# Reading an antibody interface on an ABC transporter ATPase

The starting design is an antibody Fv that sits across helices and loops of its target, the ATPase component of an ABC-type multidrug transport system from Dictyoglomus thermophilum. All structures and outcomes here are computed predictions, untested by experiment.

Target sequence: MGGERNLYTRLSAIENLEYFADLYGVPYKNRKEKIKELLEIVGLPSNRLKDKVETYSKGMKQKLQIARGLINDPEIIFLDEPTIGLDPIGAREIRNIIKRLKNMKKPLFLRVITCRK

Starting design: VH: EVQLQESGPSLVKPSQTLSLTCSVTGDSADYLPWSWIRKFPGNKLEYMGYITSEDNTDYHPSLKSRISITRDTSKNQHYLQLSSVTTEDTATYYCANLPGIYWGEGTLVTVSA VL: DIVLTQSPATLSVTPGDSVSLSCRASQSVNKNLHWYQQKSHESPRLLIKYASESLSGIPSRFSGSGSGTDFTLSINSVETEDFGMYFCQQDSGNSFTFGGGTKLEIK

Predicted starting complex, target first:
């Protein structure tokens, strides 16, 4: 199954995360702060957060997909071939995000499981 | 909690423009994309379109020449205009968020000579 | 546009029966298929998201299955409050469409 089947390319990154938050029943309390934190963690440029996702590079879409996967506070996230199709700089950025996520301490431990780096 | 309420005329004559207002109240009222959906006699639902927080719109292709969705952030209201209506536009009209978790109560609009 | 075909159009059952409602897409929507219930004089309510994922507050007798083009909503032991309309809806692309609906009615 493809890794981007749930992104809505005519919506912005913020609007995509709000869309998924609503579908997953994420409480409105602190939701905006949670979305801001996720976007910072995945390194999406703040000046691009209101642009339509259809204008995003593959690397930017992958960053948003990672943020989407985290919106409902999972204990485990599966990243299937998270760097496929990225240039060396983009692939390094994604690998660094994955390392950061693996090292984060939370009330619940987050596990990141990747298939083919 | 988000609450939505549609308002507008219940009767519109053919060839006129149907104008409806969606009033939004509640916690996260101000940034989500908002949509319009209608239910025809016979229980068929049609997704009409939406407006984003940046005033971008996306419309069902069959309606694109006749539909306008706009918003007024200061009033927390979203508006539907559908021009050149016919009796085939008779339906119950709903506003909802995108993806359709919060819905208004719906308002029946009859198009009749 | 992706056309969603629901069958049957009407399903007459006695409370306590178990039923399955079908939704078929004209092209693959992967798992981007959602199920809504609409009772008389009410607005639609989301029952199942992403083909098979449950929601808080929805009775466990509702379940969904499928992927690609063929999807099923199952209701195990129908209760009197379950009668009404059921719609599938897809959002796999930028076009959002509904199926024609199935009416679940008392026999």
């Amino acid at each position: 199954m493809g890794g981007e089947r749930n992104l809505y390319t005519r919506l912005s990154a913020i609007e995509n995360l709000e869309y998924f938050a609503d579908l997953y029943g994420v409480p409105y309390k602190n939701r905006k702060e949670k979305i801001k934190e996720l976007l910072e963690i995945v390194g999406l440029p703040s000046n691009r957060l209101k642009d339509k996702v259809e204008t995003y590079s593959k690397g930017m879409k992958q960053k948003l997909q990672i943020a989407r996967g985290l919106i409902n506070d999972p204990e485990i996230i599966f990243l299937d071939e998270p760097t496929i199709g990225l240039d060396p700089i983009g692939a390094r950025e994604i690998r660094n995000i994955i390392k950061r996520l693996k090292n984060m301490k939370k009330p619940l431990f987050l596990r990141v499981i990747t298939c083919r780096k | 909690e988000v609450q939505l309420q549609e308002s507008g005329p219940s009767l519109v004559k053919p060839s006129q423009t149907l104008s409806l207002t969606c009033s939004v109240t509640g916690d996260s009222a101000d940034y989500l994309p908002w949509s319009w959906i209608r239910k025809f006699p016979g229980n068929k639902l049609e997704y009409m379109g939406y407006i984003t927080s940046e005033d971008n719109t996306d419309y069902h292709p069959s309606l694109k020449s006749r539909i306008s969705i706009t918003r007024d952030t200061s009033k927390n209201q979203h508006y539907l205009q559908l021009s050149s209506v016919t009796t085939e536009d008779t339906a119950t009209y709903y506003c909802a968020n995108l993806p359709g978790i919060y819905w208004g109560e719906g308002t029946l609009v009859t198009v009749s000579a | 546009d992706i056309v969603l075909t629901q069958s049957p159009a009407t399903l007459s059952v006695t409370p306590g029966d178990s039923v399955s409602l079908s939704c078929r897409a004209s092209q693959s929507v992967n798992k981007n298929l959602h199920w809504y219930q609409q009772k008389s004089h009410e607005s639609p309510r989301l029952l199942i998201k992403y083909a098979s994922e449950s929601l808080s507050g929805i009775p466990s007798r509702f379940s969904g299955s499928g992927s690609g083009t063929d999807f099923t909503l199952s209701i195990n032991s129908v209760e009197t409050e379950d009668f009404g309309m059921y719609f599938c809806q897809q959002d796999s692309g930028n076009s959002f469409t509904f199926g024609g609906g199935t009416k679940l009615e008392i026999k």

Binder residues carry HC or LC, for heavy or light chain, and unprefixed residues are the target's. Numbering is sequential along each chain.

CDR-H3 lies against the helix bearing Y19, D22 and L23. On one side, CDR-H2 meets the charged R10, E15 and K50, while CDR-H1 reaches Y28 and K32. The light chain covers Y8, F20 and Y24.

## CDR-H2 and the light chain's aromatic neighbours

Should we prioritize HC D55G with HC D58E? No, predicted binding falls, so the starting design stays.

In CDR-H2, HC D58 forms a salt bridge with R10, while HC D55 has no steady partner. The variant cannot be placed reliably on the target. A longer acid or a more flexible loop might disturb the bridge, but neither mutation can be singled out.

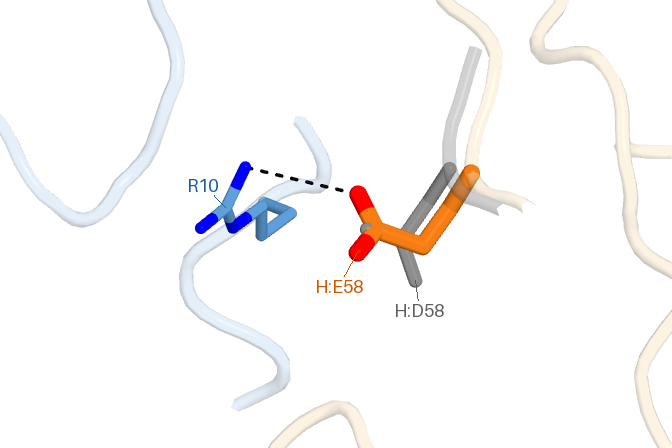
HC D58E beside R10, with the old side chain gray, the new one orange and the target blue. Only one of the repeated predictions is pictured each time, with dashes for its possible hydrogen bonds; the text goes by what most predictions agree on, which may be fewer bonds.

What does LC F96W do to complex formation? It is predicted to favour it, and the variant becomes the running best.

Both rings pack against Y8 from CDR-L3, and the broader tryptophan may cover it better. Heavy-chain contacts also shift, with HC T52 gaining a hydrogen bond to E15, so the benefit may not be purely local.

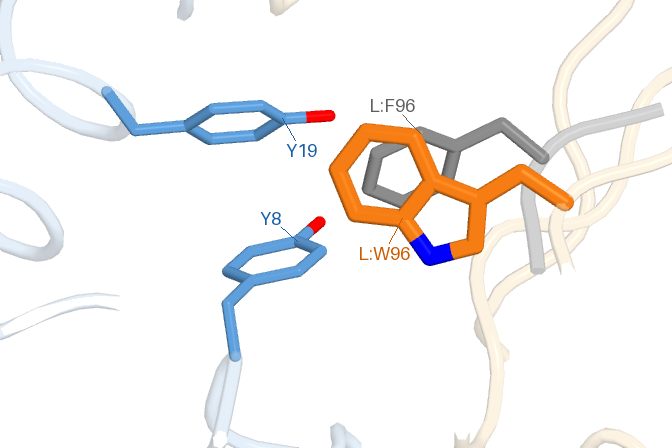
LC F96W with Y8 and Y19.

Does HC N56R enhance affinity over the running best? Yes, predicted affinity rises, and the mutation is carried forward.

The CDR-H2 asparagine only grazes K52. Arginine packs against it despite their like charges, forms a salt bridge with E15 and hydrogen-bonds to the backbone of K50. That reach may help in this particular design, without being essential.

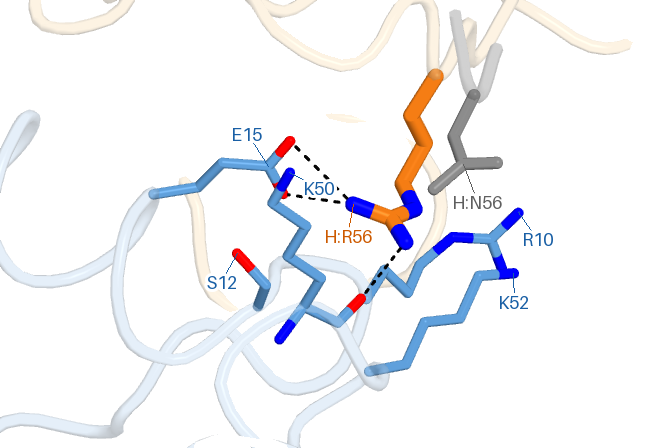
HC N56R among R10, S12, E15, K50 and K52.

Is LC K49E an upgrade or a downgrade for binding? A large predicted downgrade, and it is dropped.

This framework lysine rests against L23 and Y24, whereas the glutamate variant has no dependable pose. A shorter, negative side chain plausibly suits this hydrophobic patch poorly, especially with acidic D22 on the same helix.

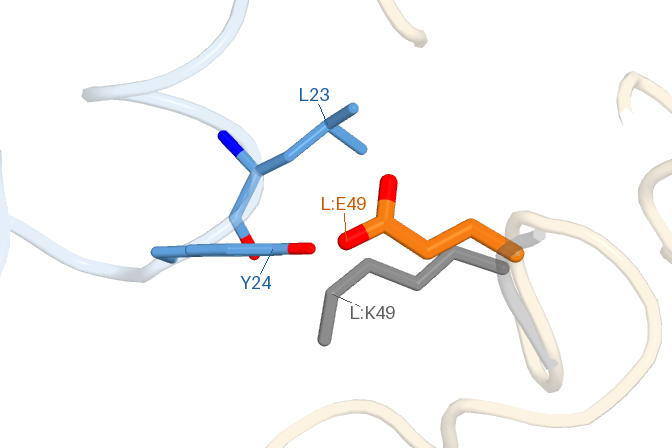
LC K49E laid onto the earlier design's pose, beside L23 and Y24.

## The CDR3 loops around Y19

Does HC P99A with LC S92Y gain or lose affinity? It gains predicted affinity, and both mutations join the running best.

In CDR-H3, alanine keeps proline's packing against Y19 and L23 but leaves D22. In CDR-L3, tyrosine gives up serine's hydrogen bond to N6 and finds no lasting partner. Other light-chain bonds to N6 disappear, while LC K49 trades Y24 packing for a hydrogen bond to Y19. The interface may settle differently, but neither mutation earns the credit alone.

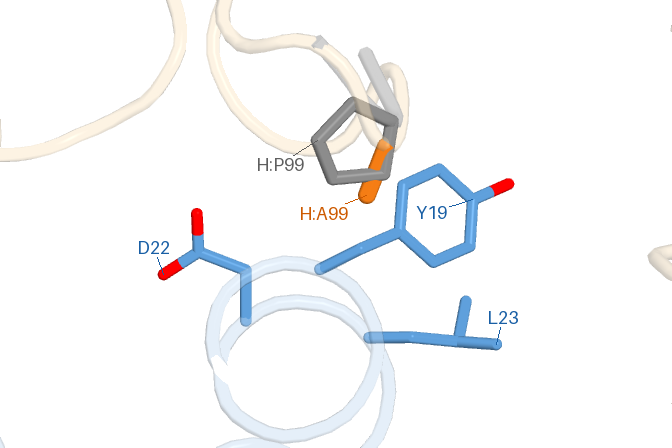
HC P99A with Y19, D22 and L23.

True or false: LC D91N strengthens binding? False; predicted binding is essentially unchanged, and aspartate stays.

Either CDR-L3 residue packs against Y8 and hydrogen-bonds to Y8 and Y19. Tyrosine hydroxyls can pair with an amide or a carboxylate, so the charge appears dispensable.

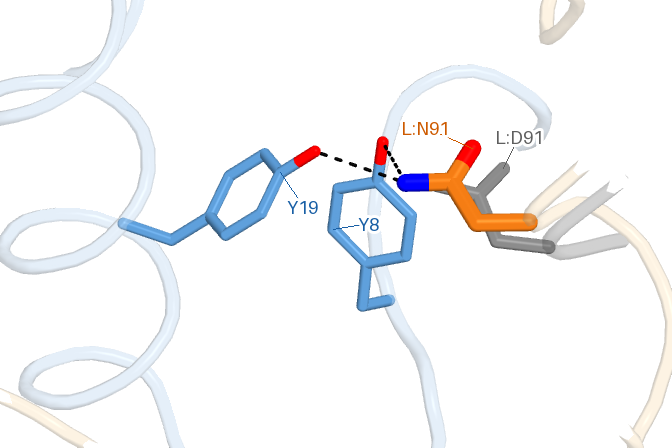
LC D91N with Y8 and Y19.

## The charged patch and the loop around N6

Should we prioritize HC S28K with HC Y50D? There is no particular reason to, since predicted binding holds level. Neither is kept.

In CDR-H1, lysine lies against Y28 just as serine does. In CDR-H2, aspartate exchanges tyrosine's packing against L11 for a salt bridge with R10. These changes may offset each other, or each may matter little.

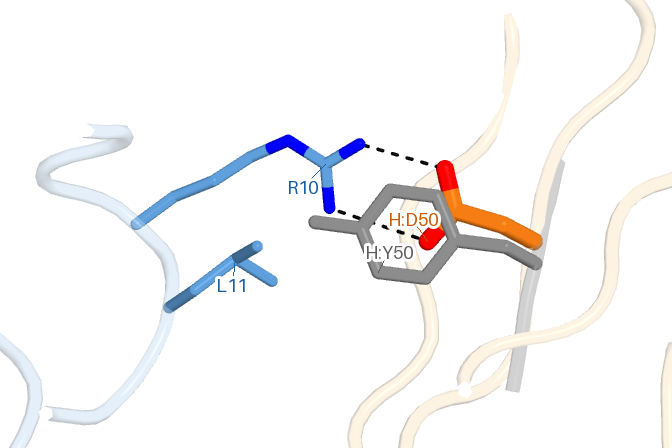
HC Y50D with R10 and L11.

How does HC R56K affect complex formation? It is predicted to disfavour it, so arginine remains.

Lysine keeps the bond to the K50 backbone but loses the E15 salt bridge and the packing against E15 and K52. Positive charge alone seems insufficient here, though the lost contacts may not be the cause of the decline.

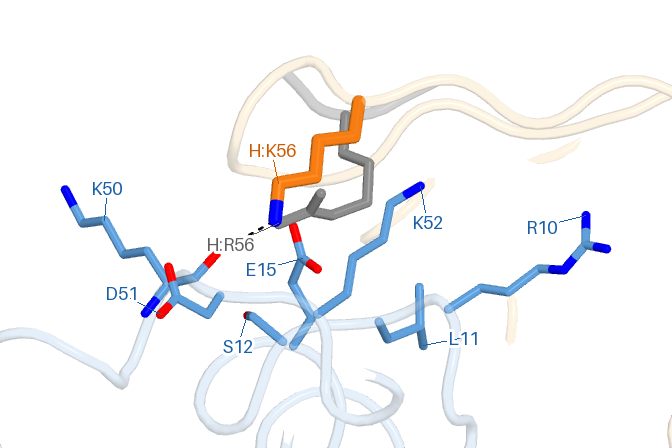
HC R56K with nearby residues including E15, K50 and K52.

Does LC N30D show enhanced affinity over the running best? No, computed affinity is comparable, and it is left out.

The CDR-L1 asparagine has no consistent contact, while aspartate hydrogen-bonds to N6. Such a bond may do little more than replace bonds to water.

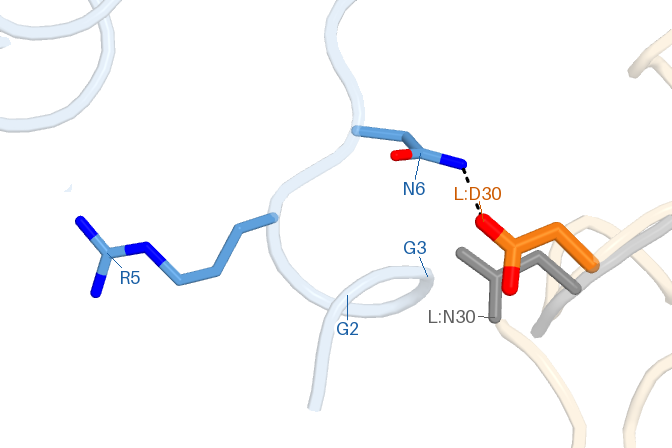
LC N30D near G2, G3, R5 and N6.

Is HC E54L with HC R56N an upgrade or a downgrade? Neither; it is a predicted sideways move, and the running best stands.

Leucine preserves glutamate's packing against E15 and K50 without the K50 salt bridge. Asparagine replaces arginine's contacts with a hydrogen bond to E15. HC D30 also loses its bridge to K32, though new light-chain contacts with Y8 and Y24 may compensate.

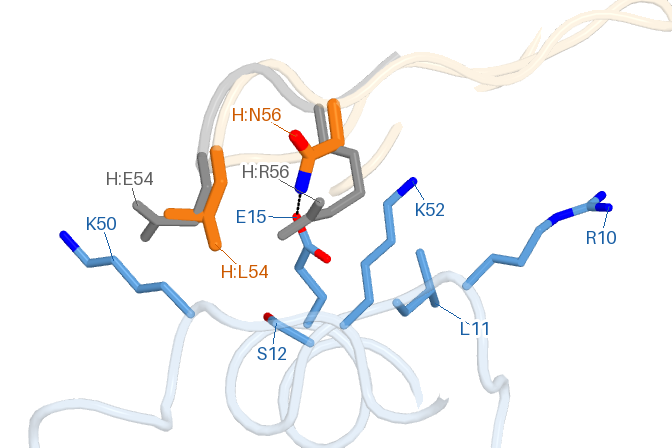
HC E54L and HC R56N with residues including E15, K50 and K52.

## Side chains facing Y8 and L23

Does LC D91S gain or lose affinity? Neither, by prediction, so it is not adopted.

Serine retains the packing and hydrogen bond with Y8, loses the bond to Y19 and reaches N6 through its own backbone. Every residue tried here keeps the Y8 contacts, which may explain the tolerance.

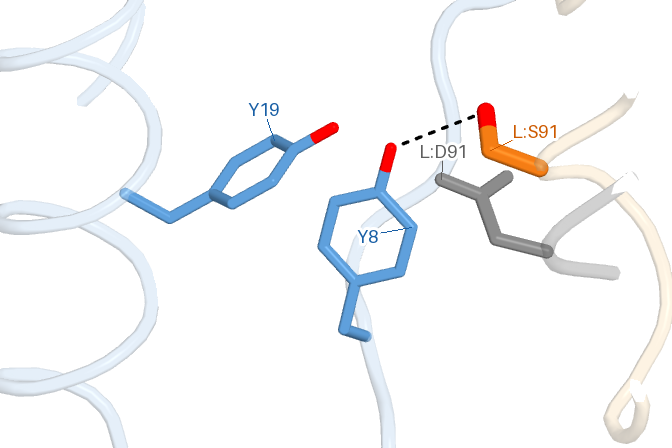
LC D91S with Y8 and Y19.

True or false: HC I101V tightens binding? False; modelled binding hardly moves, and isoleucine is retained.

Both branched side chains touch L23 from CDR-H3, so isoleucine's extra carbon apparently adds little.

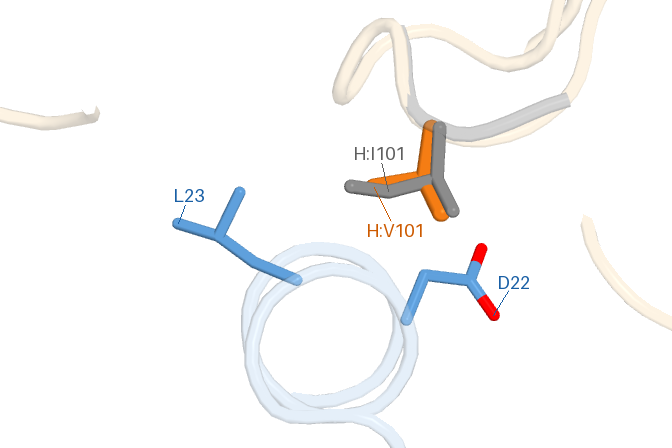
HC I101V beside D22 and L23.

## CDR-H2 and CDR-L1 on the flanks

Should we prioritize HC R56N by itself? There is no clear reason to; expected binding is about the same, and arginine stays.

Asparagine still packs against K52 but loses the E15 bridge and the K50 bond. Neighbouring HC S53 and HC E54 gain hydrogen bonds to E15, perhaps compensating. Arginine's earlier advantage may depend on the surrounding design, and the contacts do not fully explain why lysine fares worse.

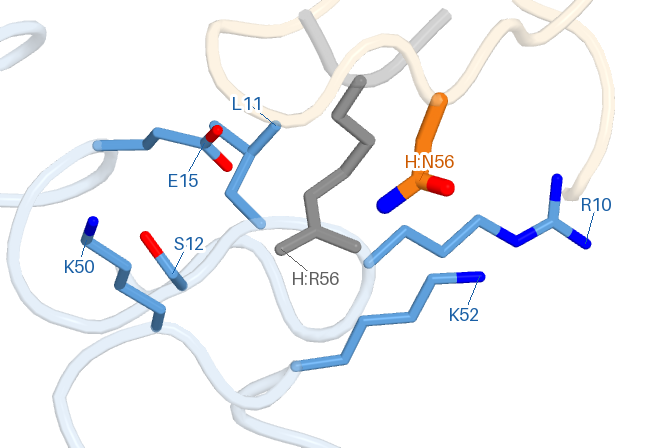
HC R56N with residues including E15, K50 and K52.

What happens to complex formation with HC Y50F? It is predicted to be unaffected, and the mutation is set aside.

Either ring rests against L11, suggesting that this CDR-H2 contact does not need the hydroxyl.

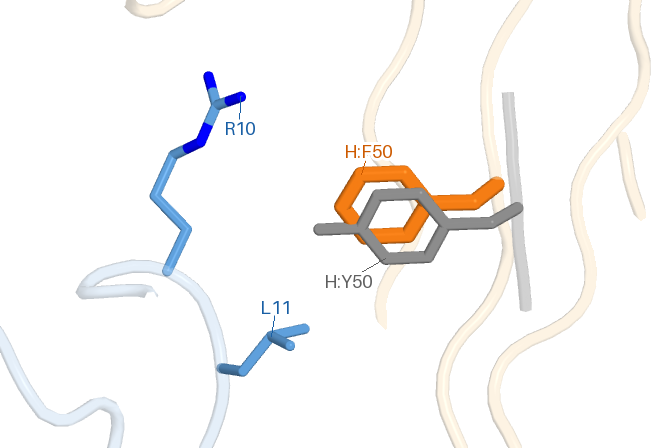
HC Y50F with R10 and L11.

Does LC N32Y enhance affinity over the running best? No, predicted affinity is similar, so asparagine remains.

The CDR-L1 asparagine only brushes N6 and Y8. Tyrosine packs against N6, L7 and Y8 and hydrogen-bonds to the backbone of R5 and L7. The contacts do not explain why this broader coverage brings no benefit.

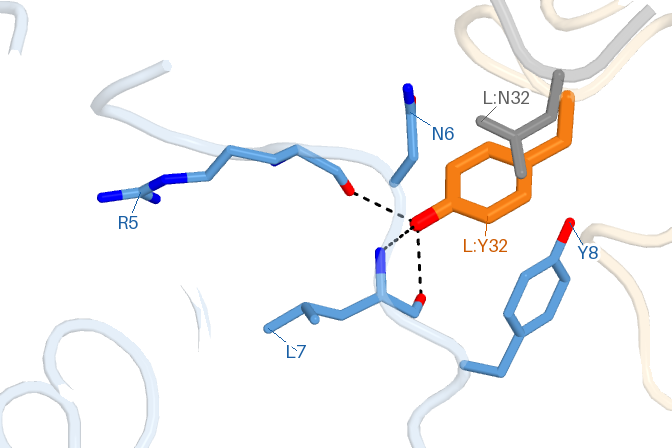
LC N32Y alongside R5, N6, L7 and Y8.

## The whole interface

The overall best design carries HC N56R, HC P99A, LC S92Y and LC F96W. It is predicted to bind far better than the start, with moderate confidence in the modelled interface.

Its sequence: VH: EVQLQESGPSLVKPSQTLSLTCSVTGDSADYLPWSWIRKFPGNKLEYMGYITSEDRTDYHPSLKSRISITRDTSKNQHYLQLSSVTTEDTATYYCANLAGIYWGEGTLVTVSA VL: DIVLTQSPATLSVTPGDSVSLSCRASQSVNKNLHWYQQKSHESPRLLIKYASESLSGIPSRFSGSGSGTDFTLSINSVETEDFGMYFCQQDYGNSWTFGGGTKLEIK

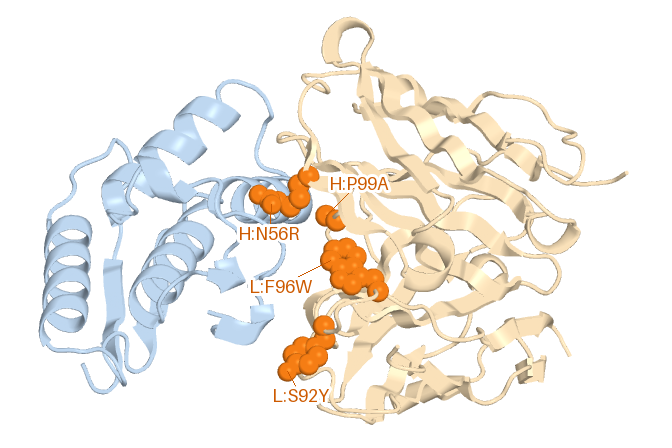
The final complex, with the target pale blue, the binder pale orange and side chains that differ from the start as orange spheres.

The predictions favour a binder that covers Y8, Y19 and L23 with hydrophobic side chains and well-placed hydrogen bonds. That means tryptophan at LC 96, lysine at LC 49, a small polar residue at LC 91 and isoleucine or valine at HC 101. HC A99 and LC Y92 are supported only as a pair.

Facing E15 and K52, HC 56 does well with arginine, though asparagine matches it in the final design. HC 50 accepts either tyrosine or phenylalanine against L11, and HC D58 supplies the salt bridge to R10.

The predictions argue most strongly against glutamate at LC 49, and also against lysine at HC 56 and the combination of HC D55G with HC D58E. Extra contacts around N6 bring no predicted gain.